Designing a minibinder against a bacterial PAS domain

The binder covers a patch of the target made of neighboring strands, the loops beside them and a short stretch of helix. This surface mixes nonpolar side chains with polar groups and exposed backbone. The target is a PAS domain-containing protein from Pseudomonadota, possibly just one domain of it.

Target sequence: MQSFDAISTAALHGMDDAGLDALSYGVIGLDRNGLVVVYNATEAALAGLSRSRVVGGQFFDNIAQCMNNFMVAQRFEDEPELDAVIDFVLTLRMKPTPVKLRLLQTRDVPLRYVLVERDLAGR

Starting binder, 67 residues in three helices: NGVSEKLFKLFEKSAKKDYKMYKKEGYSDEEIFDLFLLQAIYAFKKNLTEEDLKRFEKIIDEVIENN

Predicted starting complex, target first:
Amino acid sequence: MQSFDAISTAALHGMDDAGLDALSYGVIGLDRNGLVVVYNATEAALAGLSRSRVVGGQFFDNIAQCMNNFMVAQRFEDEPELDAVIDFVLTLRMKPTPVKLRLLQTRDVPLRYVLVERDLAGR
Amino acid sequence: NGVSEKLFKLFEKSAKKDYKMYKKEGYSDEEIFDLFLLQAIYAFKKNLTEEDLKRFEKIIDEVIENN
């Protein structure tokens, strides 16, 4: 199983839905216009948003407006080669959720990826 | 050392937009203050000085009061 820190954009792009759904972290794949193409089962379950309602939607404009800022959305516009892990607070269901986001984009893969690892290790 | 002027301005711009979104979703001003402060602390913790924290608090107060 490809780890959150080590998986490549090429590996993500080469996975079918079953492979993506088997990952322990959320995977969001966006086309270059920001439409959701990939939304794996892990993210759907943990975010509480169904895949059928998310795929085909404008991710930063309509689904995850908390990411439509200089920390996430703008980086995809500014950095054609991007691989960064950031600490972030999601507010998708009106409950602040600390996460790690991994932002992935390479020139040779048509999708942008946002990977979401939720911090479940409370003390 | 600390958070750059560019980052403060970007944070402020983002907060103005997010305030409108959170009000439409039904968050109270107290909840919105806590959300913005949590994000600043979590995102910038490695570079966050006590002066930076006070400045984030002031920016957040101004966004809430003026928007």
């Amino acid at each position: 199983m490809q780890s959150f820190d080590a998986i490549s954009t090429a590996a993500l792009h080469g996975m079918d839905d079953a492979g993506l759904d088997a990952l322990s972290y959320g995977v969001i794949g966006l086309d270059r216009n920001g439409l959701v193409v990939v939304y794996n089962a892990t993210e759907a379950a943990l975010a509480g948003l169904s895949r059928s309602r998310v795929v085909g939607g404008q991710f930063f404009d309509n689904i995850a407006q908390c990411m439509n800022n200089f920390m996430v959305a703008q980086r995809f516009e500014d950095e054609p080669e991007l691989d960064a892990v950031i600490d972030f607070v999601l507010t998708l269901r009106m409950k602040p959720t600390p996460v790690k986001l991994r932002l992935l984009q390479t020139r040779d893969v048509p999708l942008r990826y946002v990977l979401v690892e939720r911090d479940l290790a409370g003390r | 050392n600390g958070v750059s002027e560019k980052l403060f301005k970007l944070f402020e711009k983002s907060a103005k937009k997010d305030y409108k979104m959170y009000k439409k979703e039904g968050y109270s001003d107290e909840e919105i203050f806590d959300l913005f402060l949590l994000q600043a602390i979590y995102a910038f913790k490695k570079n966050l000085t006590e002066e930076d924290l006070k400045r984030f608090e002031k920016i957040i107060d101004e966004v809430i009061e003026n928007n």

All structures and binding outcomes here are computed predictions, not measurements.

At the start, the binder's first helix runs past target Phe70, Gln65 and Thr91, and the following loop reaches target Met94. The second helix lies across target Asp87, Phe88 and Val89. Each candidate is made from the working design, the best so far, and compared with it.

Phe11Trp ranks better and becomes the working design. Binder Phe11, in the first helix, only grazes target Phe70, whereas tryptophan packs against it, probably because its larger ring spans the gap. Binder Leu35 also gains contact with target Thr91, while binder Gln39 loses its packing on target Phe88 and its hydrogen bond to the Val89 backbone.

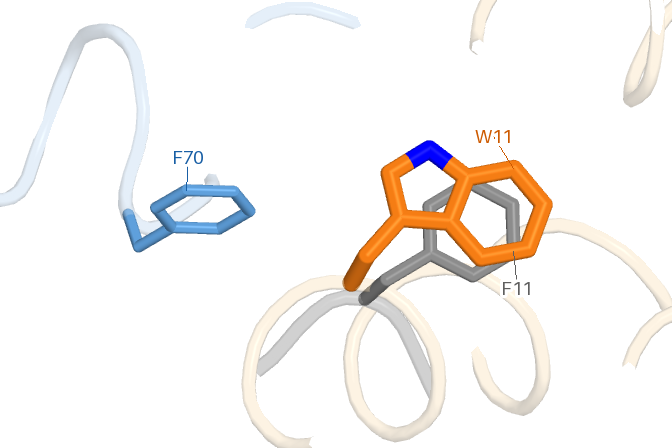
Phe11Trp beside target Phe70, with the old side chain gray, the new one orange and the target blue. These views use one predicted model apiece and draw its polar contacts as dashes; only those that persist from model to model count as bonds in the text.

Leu10Val + Met21Thr + Glu25Arg + Ala43Val ranks far worse, with no reliable binding pose. Before the edits, binder Leu10 rests on target Phe70, Met21 on Gln65 and Cys66, and Glu25 on Met94, while Ala43 skims Met71 and Asp87. Shorter, branched residues at 10 and 21 may fall short of their partners, but no single edit can be blamed.

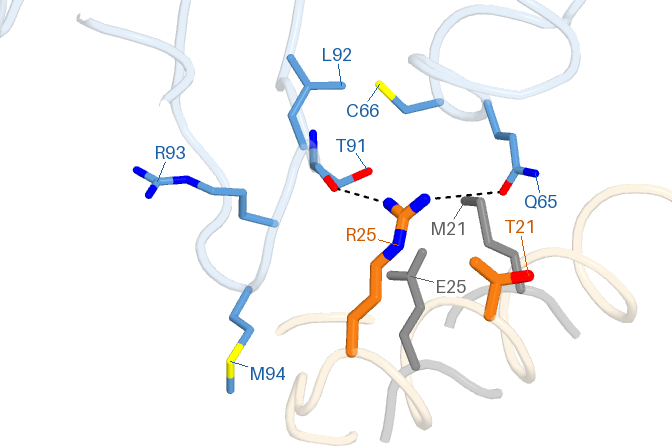
Glu25Arg and Met21Thr with target Gln65, Cys66 and Thr91 through Met94.

Ser14Asp + Gly26Ser + Tyr27Met + Tyr42Lys is far inferior by the score, and its placement is uncertain. Binder Ser14 and Gly26 had little target contact. However, Tyr27 packed on target Met94 and hydrogen-bonded to its backbone, and Tyr42 covered target Asp87, Phe88, Val89 and Pro98. Losing both rings is a plausible cause.

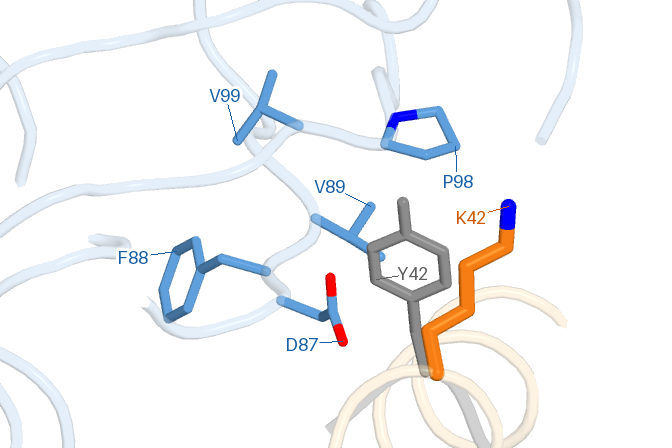
Tyr42Lys laid onto the earlier pose, with target Asp87, Phe88, Val89, Pro98 and Val99.

Leu7Arg + Tyr27Arg + Leu38Phe + Lys45Ile also ranks far worse and yields no dependable complex. It removes binder Tyr27 from target Met94 and the salt bridge between binder Lys45 and target Asp87. It also puts charge near target Phe70 and a ring by Val89. Their separate effects are unknown.

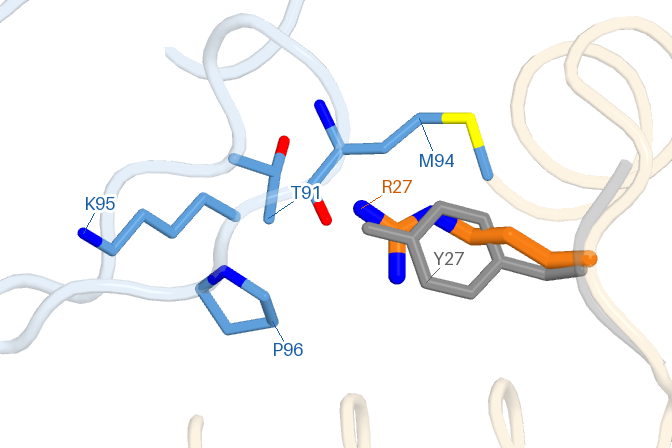
Tyr27Arg laid onto the earlier pose, with target Thr91, Met94, Lys95 and Pro96.

With Trp11Phe + Leu35Gln, the ranking is far worse and the pose unresolved. Phe11 merely restores the starting residue, which did support an interface, so suspicion falls on Gln35. Its polar amide probably suits target Thr91 and Pro96 less well than the leucine that packed there from the binder's second helix.

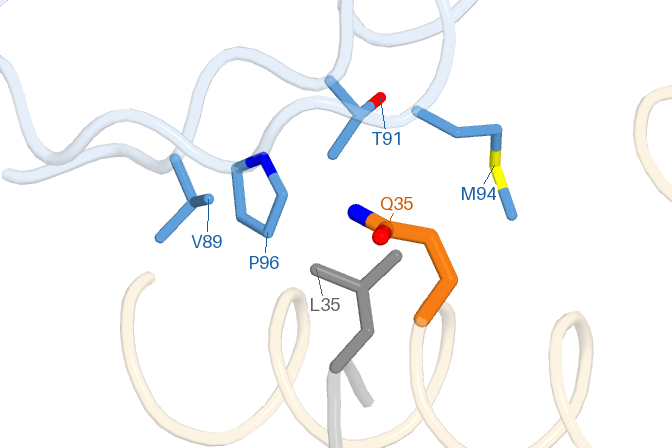
Leu35Gln with target Val89, Thr91, Met94 and Pro96.

Glu25Asn ranks about the same, so the working design stands. Binder Glu25, late in the first helix, lies against target Met94, which the shorter, neutral asparagine hardly reaches. That contact seems to contribute little.

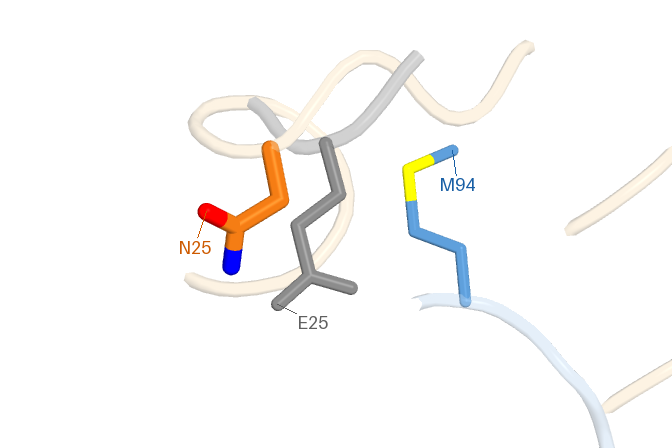
Glu25Asn beside target Met94.

Glu25Asp likewise leaves the ranking essentially level and is not kept. Aspartate retains the charge and still packs on target Met94, so glutamate's extra length appears unnecessary.

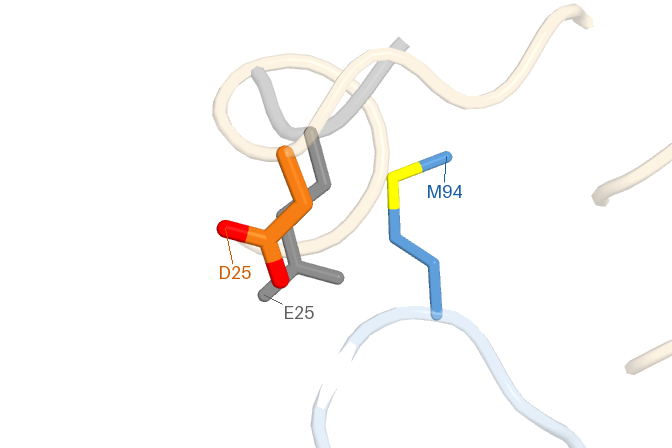
Glu25Asp beside target Met94.

Leu7Thr is superior by the score and is carried forward. At this early position in the binder's first helix, both residues just brush target Phe70. Elsewhere, binder Tyr42 gains a hydrogen bond to the backbone of target Val99. A small shift in the pose may be responsible, since the local contacts do not explain the gain.

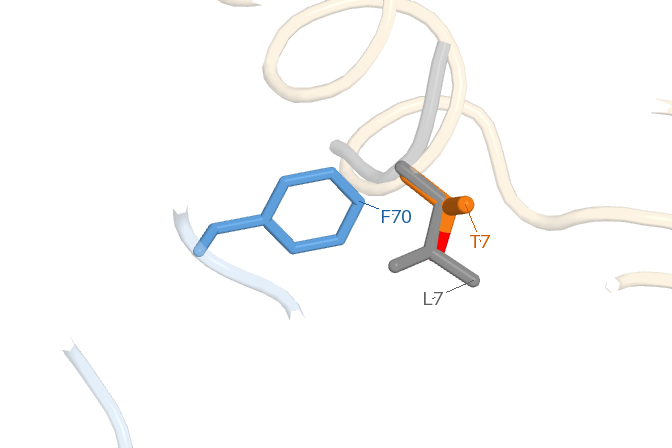
Leu7Thr beside target Phe70.

Leu10Lys + Trp11Phe ranks far worse. Binder Lys10 still packs on target Phe70, but Phe11 makes only glancing contact, and the bond from binder Tyr42 to target Val99 disappears. New contacts from binder Gln39 to target Phe88 and Val89, and from binder Phe44 to Phe70, do not compensate. A smaller ring and a nearby charge probably make a poorer cover for Phe70.

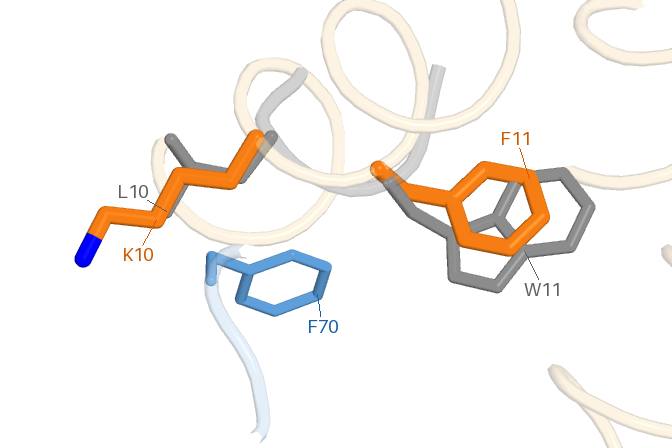
Leu10Lys and Trp11Phe around target Phe70.

Leu38Val is inferior by the score. In the binder's second helix, leucine packs on target Val89, while valine, one carbon shorter, scarcely reaches it. This nonpolar contact appears to need a longer side chain.

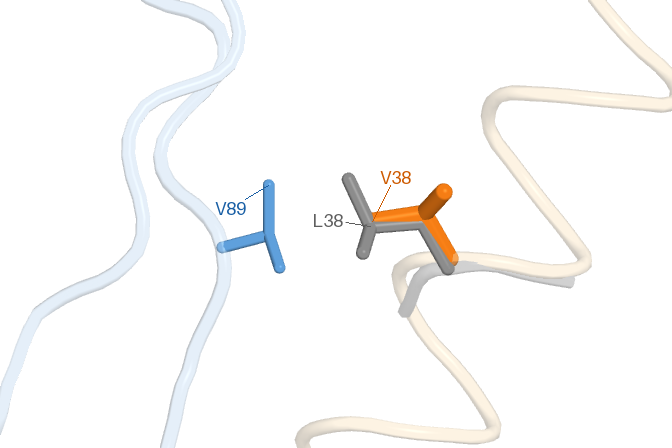
Leu38Val beside target Val89.

Ala43Tyr ranks worse. Binder Ala43, near the end of the second helix, only skims target Met71 and Asp87. Tyrosine packs on target Phe70, Met71 and Ile86, but neighboring binder Tyr42 loses its bond to target Val99. The added bulk may push the helix out of position, so more contact need not mean a better design.

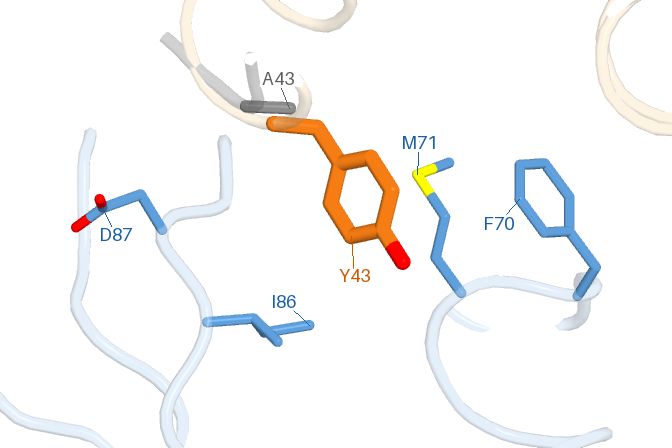
Ala43Tyr with target Phe70, Met71, Ile86 and Asp87.

Phe33Tyr + Leu38Tyr ranks better, and both edits enter the working design. Binder position 33 has no lasting target contact with either residue. Tyr38 keeps leucine's packing on target Val89 and extends to Pro98, and aromatic rings often sit well against proline. That makes Tyr38 the likelier contributor, although neither edit is tested alone.

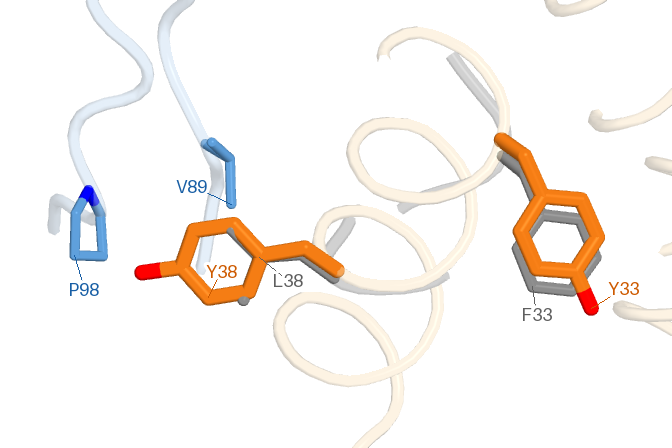
Leu38Tyr and Phe33Tyr, with target Val89 and Pro98.

Leu10Met + Ser14Gln + Lys17Arg + Ala43Ser is inferior by the score. Binder Met10 preserves the packing on target Phe70, and Arg17, like lysine, bonds to the backbone of target Asn68. Gln14 now packs on target Asn69 and Phe70, and Ser43 bonds to the backbone of target Asp87. These apparent gains leave the decline unexplained.

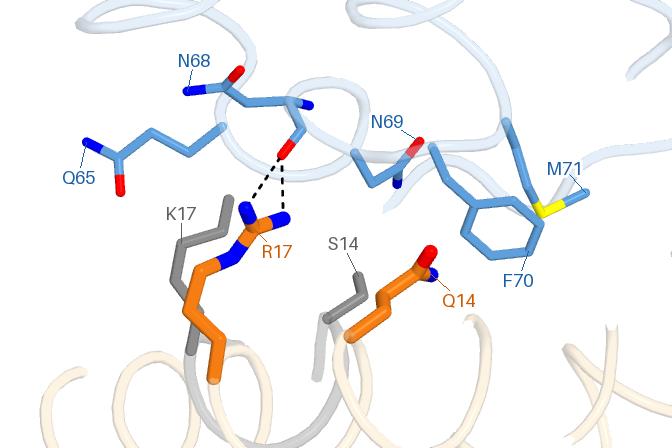
Lys17Arg and Ser14Gln with target Gln65 and Asn68 through Met71.

Phe8Leu + Phe36Leu + Asp52Ser + Arg55Lys ranks better, and all four are kept. These binder positions, spread over the three helices, make no persistent target contact before or after. Binder Tyr38 even loses its packing on target Pro98, so that contact seems dispensable. The benefit may come from how the binder's own helices fit together.

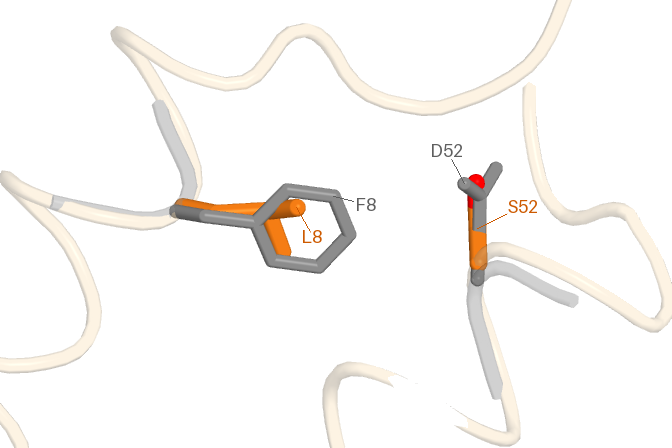
Phe8Leu and Asp52Ser, with no target residue close enough to be drawn.

For Leu10Tyr + Glu25Leu + Leu35Tyr + Gln39Thr, the ranking is far worse and no trustworthy pose emerges. Large rings replace the binder leucines on target Phe70 and on Thr91 and Pro96, and Leu25 replaces the glutamate by target Met94. Threonine may also be too short for the hydrogen bond that binder Gln39 has by now regained with the target Val89 backbone. Crowding and lost bonding are both possible causes.

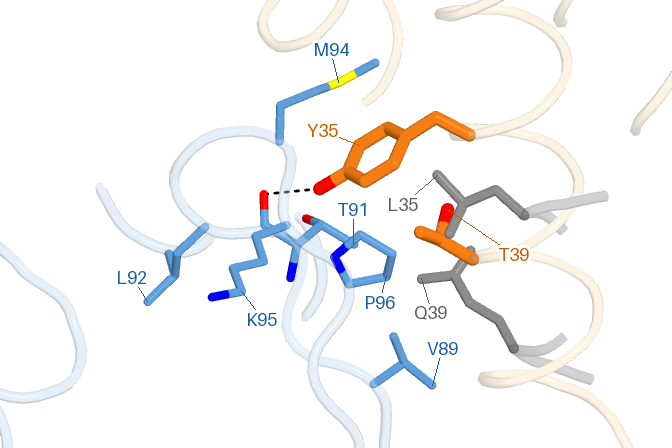
Leu35Tyr and Gln39Thr with target Val89, Thr91, Leu92 and Met94 through Pro96.

Tyr22Ser is far inferior by the score. From the first helix, binder Tyr22 hydrogen-bonds to target Thr91 and packs on Thr91 and Met94. Serine makes no stable contact, and binder Gln39 loses its bond to target Val89. A hydroxyl alone is apparently insufficient without the ring that positions it and supplies packing.

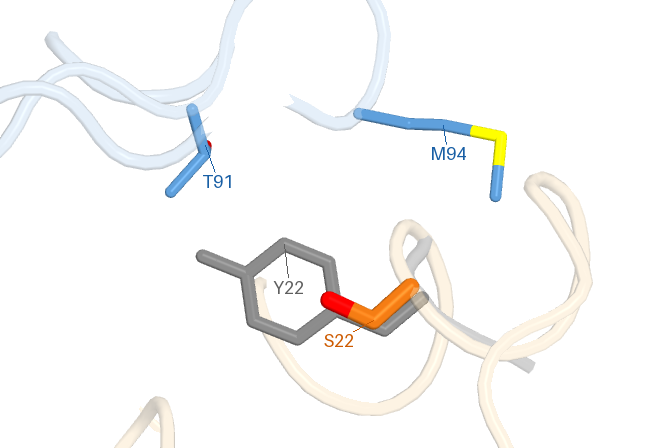
Tyr22Ser with target Thr91 and Met94.

Glu25Ser ranks on a par with the working design and is not adopted. Even serine stays against target Met94, suggesting that binder position 25 needs neither charge nor length.

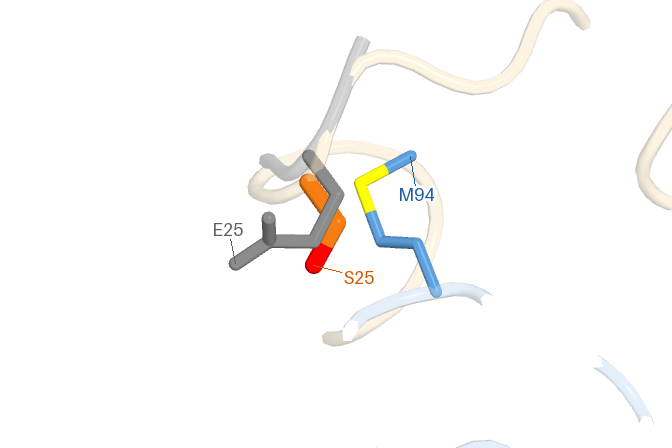
Glu25Ser beside target Met94.

The best design overall carries Leu7Thr + Phe8Leu + Phe11Trp + Phe33Tyr + Phe36Leu + Leu38Tyr + Asp52Ser + Arg55Lys. It ranks far better than the start, and its interface is predicted with confidence.

Final binder: NGVSEKTLKLWEKSAKKDYKMYKKEGYSDEEIYDLLLYQAIYAFKKNLTEESLKKFEKIIDEVIENN

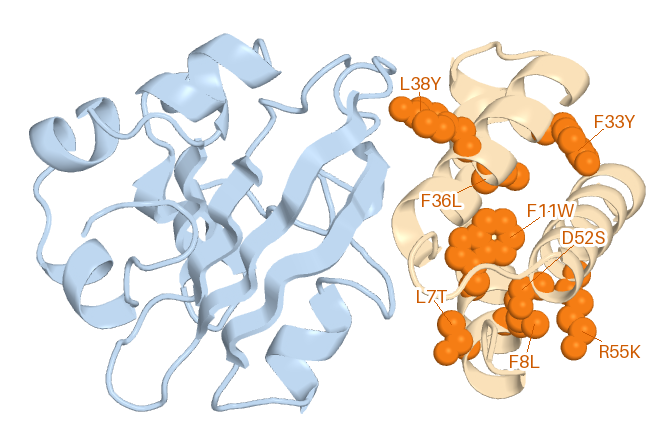
The final complex, with the target pale blue, the binder pale orange and side chains that differ from the start as orange spheres.

The predictions favor a binder that covers target Phe70 with tryptophan at 11, alongside Leu10 and a small Thr7. At target Thr91, Met94 and Pro96, they favor Tyr22 for both its ring and its hydrogen bond, with nonpolar Leu35 nearby. Target Val89 suits a side chain longer than valine at binder position 38.

The best model also keeps binder Tyr42 across the target strands and bonded to the Val99 backbone. Binder Lys17, Tyr27 and Gln39 bond to the backbone of target Asn68, Met94 and Val89, respectively, and binder Lys45 lies against target Asp87. None of these five is tested alone. Binder position 25 tolerates several polar residues. The predictions argue against shrinking binder residues 11, 22 or 38, placing a bulky ring at 43 and, less certainly, putting charge at 10 or a polar residue at 35.